Researcher: An isoleucine on one strand of the target offers a binder both its side chain and its backbone. The target is an alkyl hydroperoxide reductase subunit C/thiol specific antioxidant domain-containing protein from Alistipes.

Its sequence is: MRARKELQRLSQIEICIPADLEVYCEGRSVDTLTDGHIGAIKQIIYYDSTGCSSCQINRLAMTESLFMQDSTGRFTPILLFAPGKDQYGNVVKSLKEQAFPFPVFIDKTNAFVRNNDPILADTRFQSFLLDRNNRIVLIGNPLNGDAMWNLFESTLENMLAHDGEYVLENRRP

The starting 71-residue minibinder is: MERRNYTEKEKKEILKTLRDQLKMFQDALKEAKKAYKAGKEDPDDLRRFMNFLQLQILISKNQIAEFKANN

Predicted structure:
């Protein structure tokens, strides 16, 4: 009962993407890559403060395939890091040194967790694909194995074909 | 974690997390089916939720199979 109701809440809530996040692109802080430049379909990968932010930042090259999925601006990967206070300086230094060519978002105040349902603090539910209404369509990290990537690609293709919403057919998917 | 070699302890913990996730979705689906048959909740909300759960179950099963095949 309790797990069903929590999941039902998760499947029906509208995810809030905080507006005051720092953004880095090409090794520089940028101010213009917020809500106005985010596609209707979004893949969030949230790296909360309990993880090794420096380790995760060093693997950014693995995320480039996400940025290649749509050239029309309708789909946006959102790589959202919440480094602990002792890791923030190293994260920024690494972003500047790598000059990673795509946007990376930094949440210095844990605004993502504070502005959303507490279930998002559970590390199992920190990566997800959002529709045009910021509702969760698919839970999981598409970079976590071929099966997950294939499901992500198929789901995204469906949403791109249906104006940013997932449309489940009458047959079992 | 999925980008490095795992110890046996780490493998067991990862698999446990994936299996617990799968069980959670399966149990939630059983409860949603019962609620749908009982007719005391919005049937359109329950159908949407059940479809979401079926997709999540497929994802979890595929992740477990992939992890076991590679580790």
């Amino acid at each position: 009962m309790r797990a069903r109701k929590e999941l039902q809440r998760l499947s029906q809530i509208e995810i809030c993407i905080p507006a005051d996040l720092e953004v880095y692109c090409e090794g520089r802080s940028v101010d213009t890559l917020t809500d106005g430049h985010i596609g209707a379909i979004k893949q969030i990968i949230y790296y909360d403060s309990t993880g090794c932010s420096s380790c995760q930042i060093n693997r950014l090259a693995m995320t480039e395939s996400l940025f290649m999925q749509d050239s029309t601006g309708r789909f946006t990967p959102i790589l959202l890091f919440a480094p602990g206070k002792d890791q923030y300086g190293n994260v920024v230094k690494s972003l500047k040194e790598q000059a990673f060519p795509f946007p990376v978002f930094i949440d210095k105040t844990n605004a993502f967790v504070r502005n959303n349902d507490p279930i998002l603090a559970d590390t199992r539910f920190q990566s997800f694909l959002l529709d045009r209404n910021n509702r969760i369509v698919l839970i999981g990290n598409p970079l976590n194995g071929d099966a997950m990537w294939n499901l992500f690609e198929s789901t995204l293709e469906n949403m791109l074909a249906h104006d940013g919403e997932y449309v489940l057919e009458n047959r079992r998917p | 974690m999925e980008r490095r070699n795992y110890t046996e302890k780490e493998k067991k913990e990862i698999l446990k997390t994936l299996r617990d996730q799968l069980k959670m979705f399966q149990d939630a689906l059983k409860e949603a089916k019962k609620a749908y048959k009982a007719g005391k909740e919005d049937p359109d909300d329950l159908r949407r939720f059940m479809n979401f759960l079926q997709l999540q179950i497929l994802i979890s099963k595929n992740q477990i199979a992939e992890f076991k095949a590679n580790n």

How do they meet?

Modeller: On the binder's second helix, Q56 hydrogen-bonds to the backbone of that isoleucine, I139, and of target V137, while F52, L55 and I59 cover the strand's nonpolar side chains. Binder M24, F25, A28 and F49 gather around R4 and L7 on a target helix. These structures and the binding effects that follow are computed, not measured.

Researcher: What does the first step, F52H, do?

Modeller: It is strongly disfavored by the calculation. Binder F52 lies against target S11 and I139, and with histidine no reliable pose emerges. A smaller, polar ring probably covers the isoleucine poorly. The starting design remains the template, the best so far, on which each step builds.

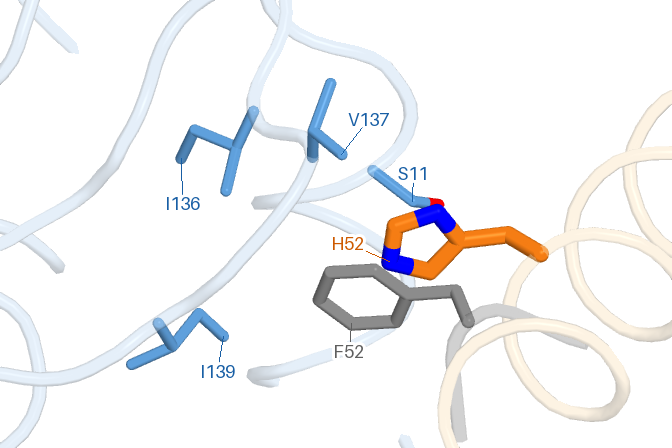
F52H, with the old side chain gray, the new one orange, and target S11, I136, V137 and I139 blue. Throughout, dashed lines are the polar contacts of just the one model drawn; a bond that most other predictions lack is treated as absent in the text.

Researcher: And F49H with E66L, both on the second helix?

Modeller: The pair is less likely to bind, by the model, and is dropped. Binder F49 contacts target R4, L7 and Q8, while E66 sits near the like-charged target D146. The variant cannot be placed with confidence. Losing the nonpolar ring may outweigh any relief of repulsion, but neither mutation is isolated.

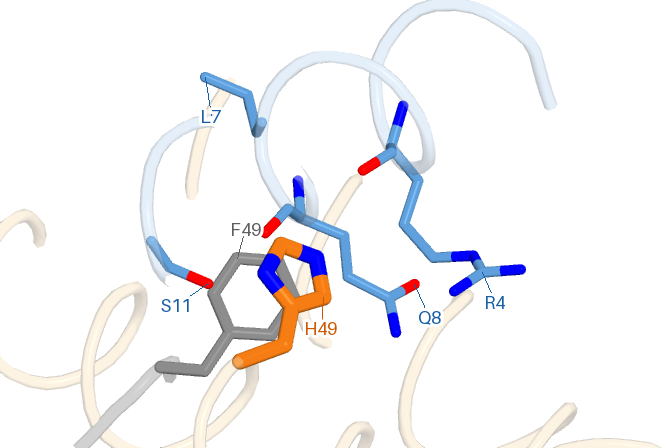
F49H beside target R4, L7, Q8 and S11.

Researcher: What about A28E, on the first helix?

Modeller: It is predicted to bind much more weakly, so alanine stays. Binder A28 rests against target R4, and although glutamate could pair with arginine in principle, no dependable pose results. The space is probably too tight for it.

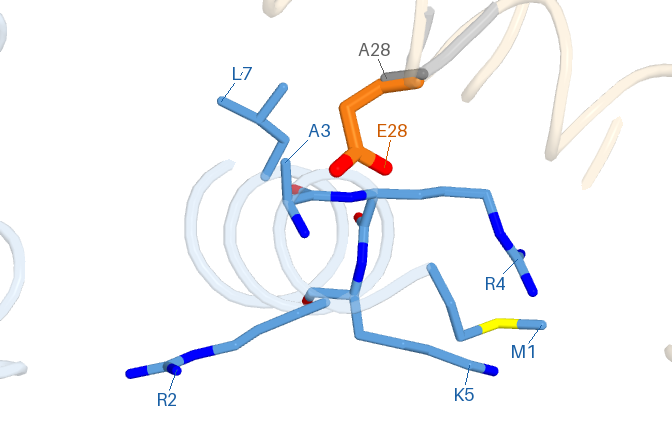
A28E laid onto the earlier pose, near target A3, R4, K5 and L7.

Researcher: And R3K, in the binder's opening loop?

Modeller: Predicted binding is about the same, and the template stands. The positive charge is preserved, and neither side chain has a lasting contact with the target.

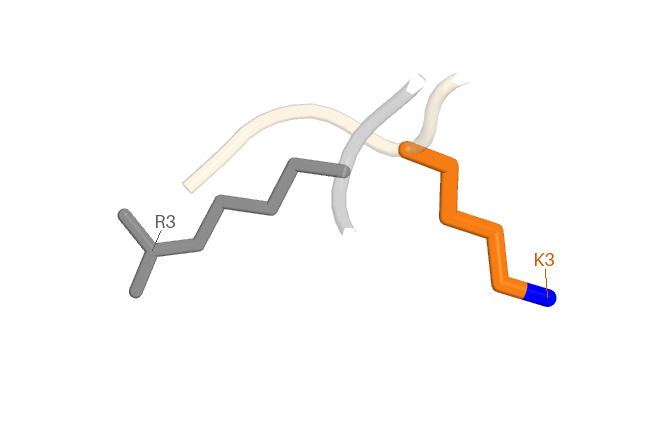
R3K, with the old binder laid onto the new pose and no target residue close enough to draw.

Researcher: How do Q21T and L58M fare, one on each helix?

Modeller: They are favored by the calculation, and both enter the template. Binder position 21 has no stable contact before or after. L58 only grazes target L151 and R172, whereas M58 settles against target L168. Flexible methionine may reach that nonpolar surface better, though the credit belongs to the pair.

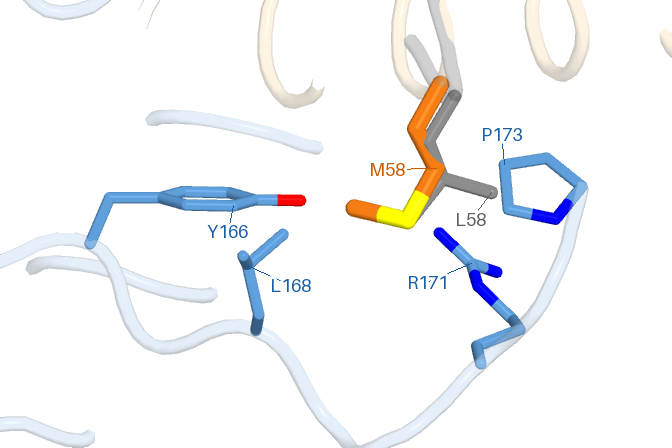
L58M near target Y166, L168, R171 and P173, with the old binder laid onto the new pose.

Researcher: What of R4M in the binder's loop, with L55E on its second helix?

Modeller: This variant is far less likely to bind, by the model, and is set aside. Binder position 4 has no steady contact either way. L55 now leans on target Y166; glutamate keeps that contact and adds a hydrogen bond, but binder Q56 loses its bond to the target V137 backbone. Placing charge by this nonpolar patch is plausibly costly.

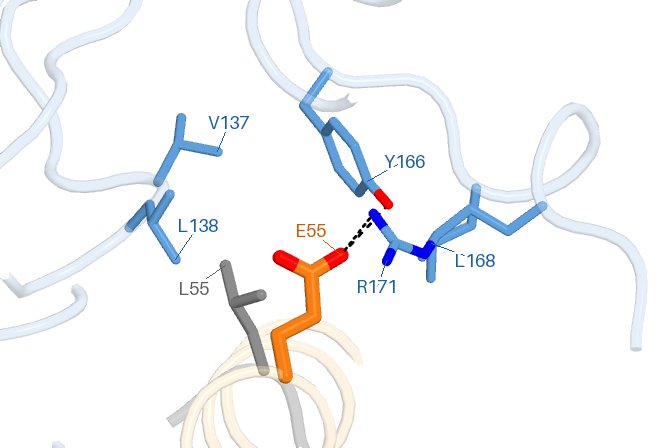
L55E near target V137, L138 and Y166, with the old binder laid onto the new pose.

Researcher: And F25I with E31L, on the first helix?

Modeller: They are strongly disfavored by the calculation, and neither is kept. Binder I25 only brushes target L7, which F25 covers. L31 retains the contact E31 has with target R4 but loses target M1. The binder shifts, gaining contacts with target A3, L7 and R135 that apparently fail to compensate.

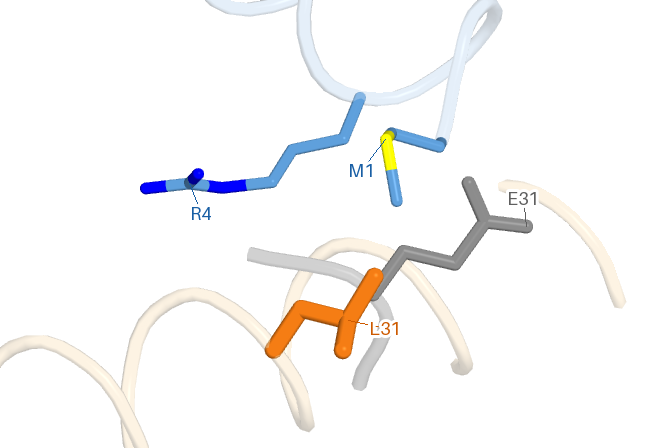
E31L beside target M1 and R4.

Researcher: What does F52W do?

Modeller: It is predicted to bind about as tightly, so the template keeps phenylalanine. Tryptophan preserves the contacts with target S11 and I139 and hydrogen-bonds to the target I136 backbone, while binder E41 gains a salt bridge to target K5. The larger ring seems to fit, but the contacts don't explain why it brings no gain.

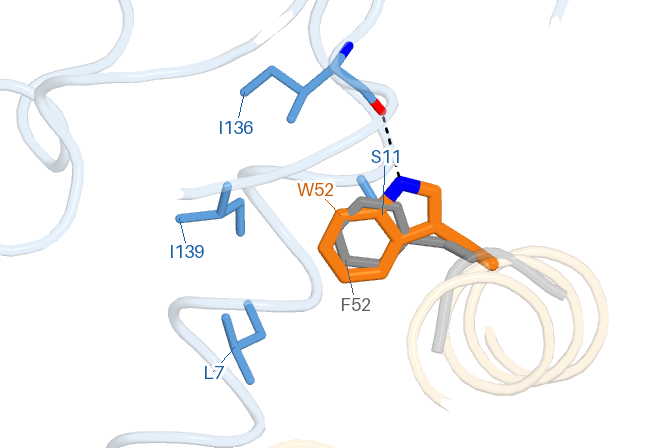
F52W among target L7, S11, I136 and I139.

Researcher: And the loop mutation E2Y, with L55W?

Modeller: That pair is predicted to bind far more weakly and is discarded. Binder Y2 skims target R59 and N144, where E2 has no firm contact. W55 adds target L151 and a hydrogen bond to target Y166, yet binder Q56 again loses its bond to V137. The bulky ring may disturb the fit along the strand.

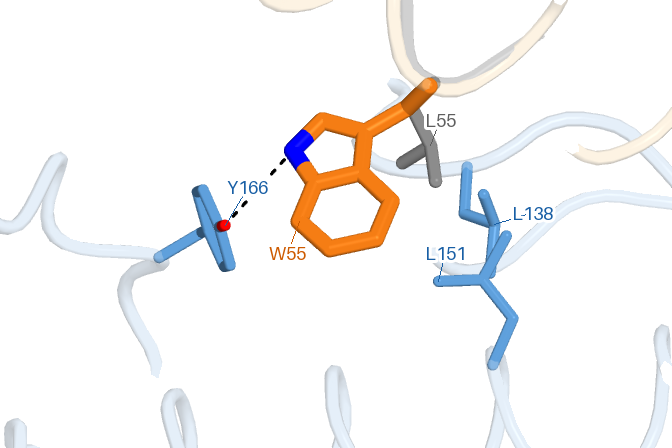
L55W near target L138, L151 and Y166, with the old binder laid onto the new pose.

Researcher: How about Y6F, also in the loop, with L55Y?

Modeller: The calculation disfavors them, leaving the template unchanged. Without its hydroxyl, binder position 6 loses a hydrogen bond to target D146 and most of that contact. Y55 scarcely reaches target Y166, which leucine lies against. Either loss could be responsible.

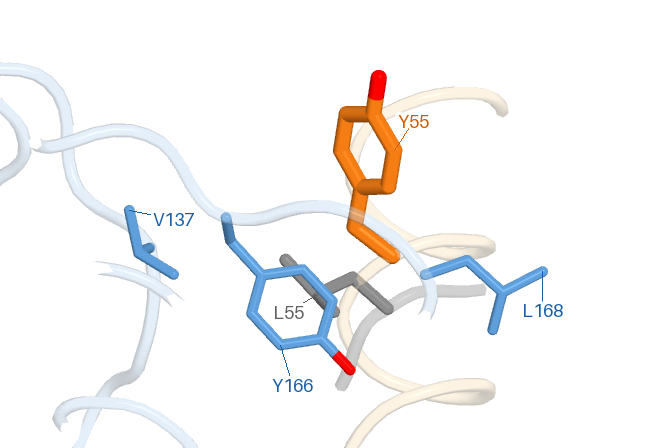
L55Y beside target V137, Y166 and L168.

Researcher: What about F52Y with Q63F, on the second helix?

Modeller: They are much less likely to bind, by the model, and are dropped. In the template, binder F52 meets target S11 and I139, while Q63 contacts target N150 and L151, hydrogen-bonding to the latter's backbone. The variant has no trustworthy pose. Phenylalanine cannot make that side-chain bond, and tyrosine may bury an unpartnered hydroxyl.

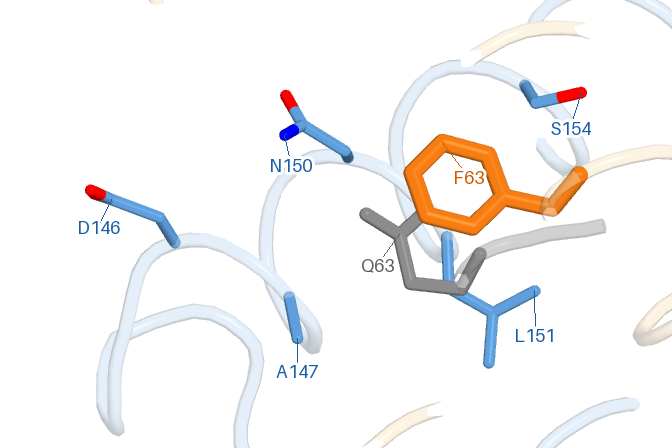
Q63F near target D146, A147, N150, L151 and S154.

Researcher: And M1N at the binder's tip, with N62F on the second helix?

Modeller: The calculation has no real preference, so neither is adopted. Both positions lack stable contacts in the template. Binder N1 lightly touches the target around L143 and N144, F62 meets target A147, and Q63 gains target M148. More contact does not by itself improve the prediction.

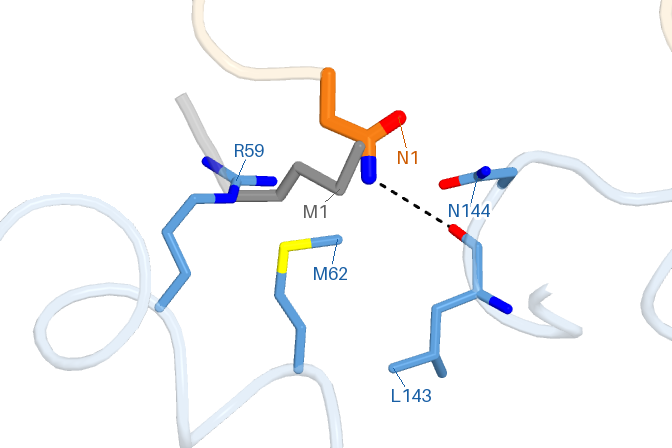
M1N near target R59, M62, L143 and N144, with the old binder laid onto the new pose.

Researcher: What happens with binder R4Q and F49Y?

Modeller: The variant is predicted to bind much more weakly, and the template holds. No convincing pose is found. Binder R4 has no steady partner, so suspicion falls on position 49, where a hydroxyl may not fit against target R4, L7 and Q8.

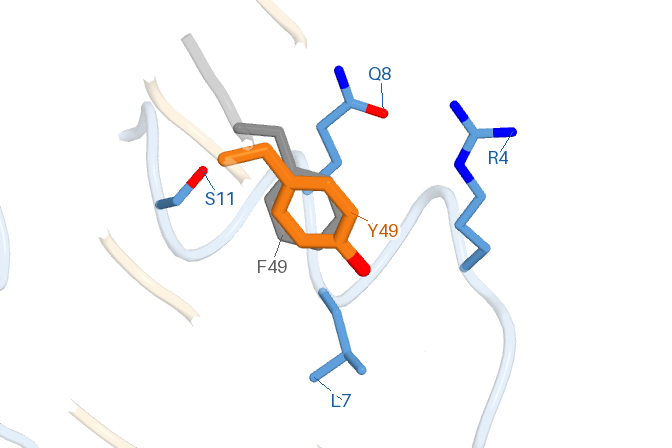
F49Y beside target R4, L7, Q8 and S11.

Researcher: And E2L with F49A?

Modeller: This step is disfavored by the calculation and is not kept. Binder A49 retains target Q8 but loses target R4 and L7, which binder A32 and L53 pick up. Binder L2 newly reaches target W149, and D45 hydrogen-bonds to target Q12. These contacts may partly offset the missing ring.

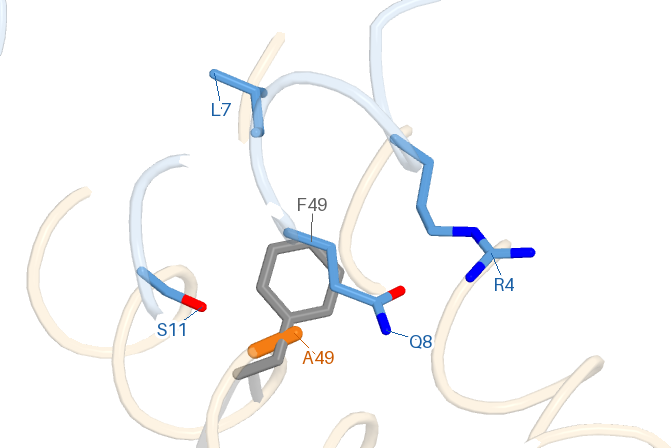
F49A facing target R4, L7, Q8 and S11.

Researcher: How do L55K and E66P do?

Modeller: They are less likely to bind, by the model, and are left behind. Binder K55 keeps target Y166 and adds target V137, while position 66 has no lasting contact in either design. Charge beside a nonpolar patch could hurt, as could proline in a helix; the contacts don't decide it.

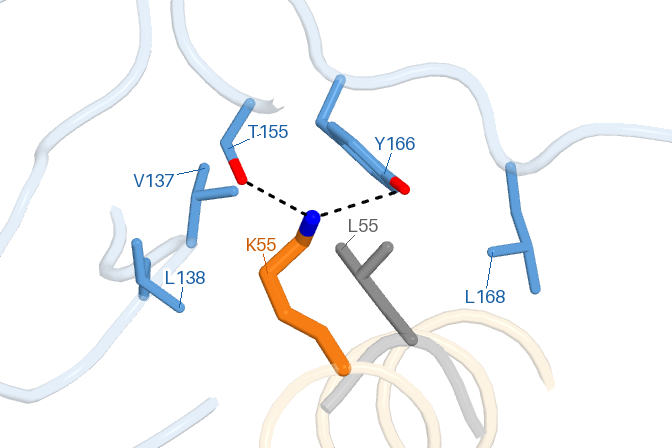
L55K among target V137, L138, Y166 and L168.

Researcher: What about L46I, early in the second helix?

Modeller: It is predicted to bind more weakly, so leucine stays. Binder L46 just grazes target R4 and Q8, and isoleucine grazes only R4. That hardly explains the result, though isoleucine's branching near the backbone may suit the helix less well.

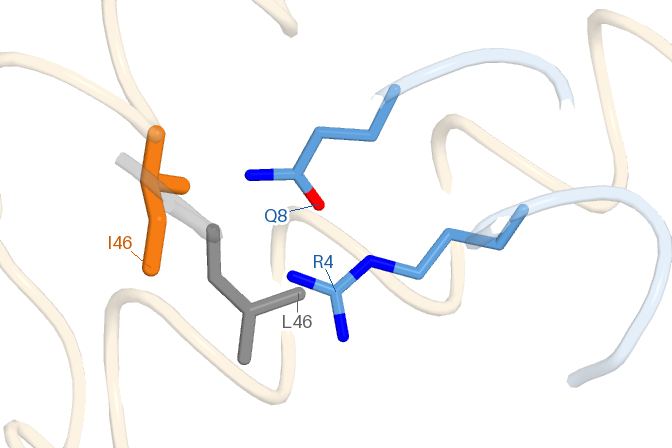
L46I beside target R4 and Q8.

Researcher: And I59S, further along that helix?

Modeller: It is predicted to bind much more tightly and becomes the template. Binder I59 lies against target L138, L151 and Y166; serine instead hydrogen-bonds to the target I139 backbone and touches target M148. The pose shifts, with binder T21 bonding to target R124, E41 pairing with target K5, and L55 reaching target V137. A small polar side chain probably lets the helix seat better while satisfying the strand's backbone.

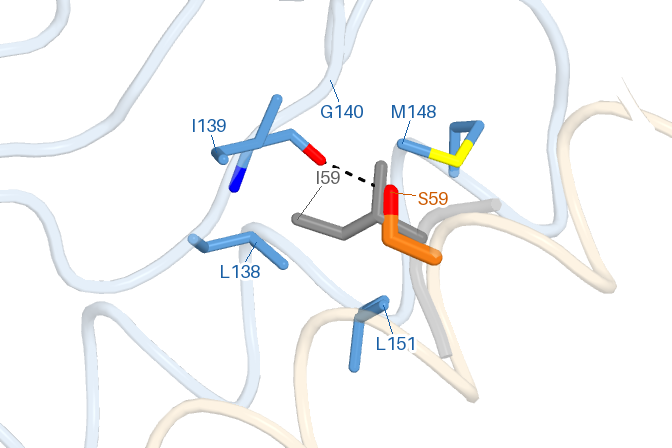
I59S near target L138, I139, M148 and L151, with the old binder laid onto the new pose.

Researcher: What does F52W do on this template, together with E66D?

Modeller: The pair is favored by the calculation and is carried forward. Here binder F52 contacts target S11 and I136; tryptophan adds target L10, I139 and a bond to the I136 backbone. Binder E66 already hydrogen-bonds to the backbone of target D146 and A147, and aspartate extends this to G145 and M148. The shorter acid plausibly caps the start of that target helix, where backbone NH groups need partners. F52W alone is neutral on the earlier template, which hints at E66D, but the pose has since moved, so the credit stays shared.

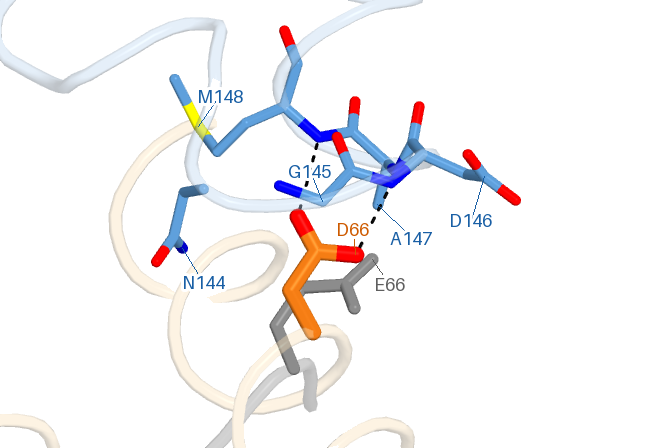
E66D beside target N144, G145, D146, A147 and M148.

Researcher: Which design is best overall?

Modeller: The one carrying Q21T, F52W, L58M, I59S and E66D. It has a confidently modelled interface and is predicted to bind far more tightly than the start.

Its sequence is: MERRNYTEKEKKEILKTLRDTLKMFQDALKEAKKAYKAGKEDPDDLRRFMNWLQLQIMSSKNQIADFKANN

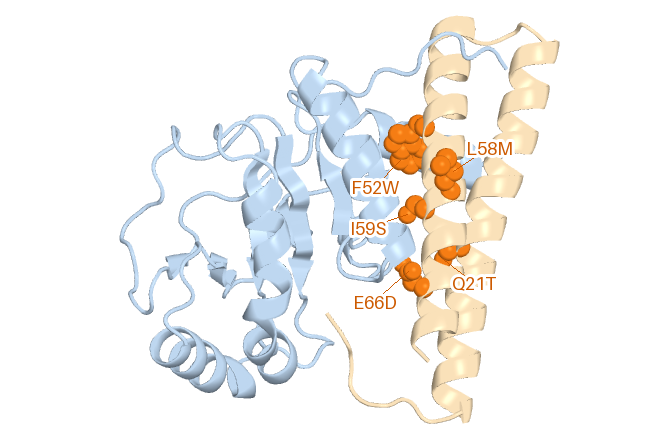
The whole final complex, with the target pale blue, the binder pale orange and side chains that differ from the start as orange spheres.

Researcher: So what does this target want from a binder?

Modeller: The predictions favor polar side chains that meet its backbone, flanked by well-fitted nonpolar ones. Binder Q56 and a small S59 bond to the target strand at V137 and I139, with serine giving the clearest single gain. An acid at binder position 66, aspartate in the best design, engages the target backbone from G145 to M148.

Around these, they favor phenylalanine at binder position 49, phenylalanine or tryptophan at 52, and leucine at 55. Facing target R4 and L7, they favor keeping the small A28, along with F25 and E31.

They disfavor histidine at binder position 52, glutamate at 28 and isoleucine at 46. With less certainty, because the mutations come in pairs, they also argue against charged or aromatic residues at 55, tyrosine at 52, and a polar ring or a small side chain at 49. An added hydrogen bond to target Y166 appears a poor trade for the one binder Q56 makes to the strand at V137.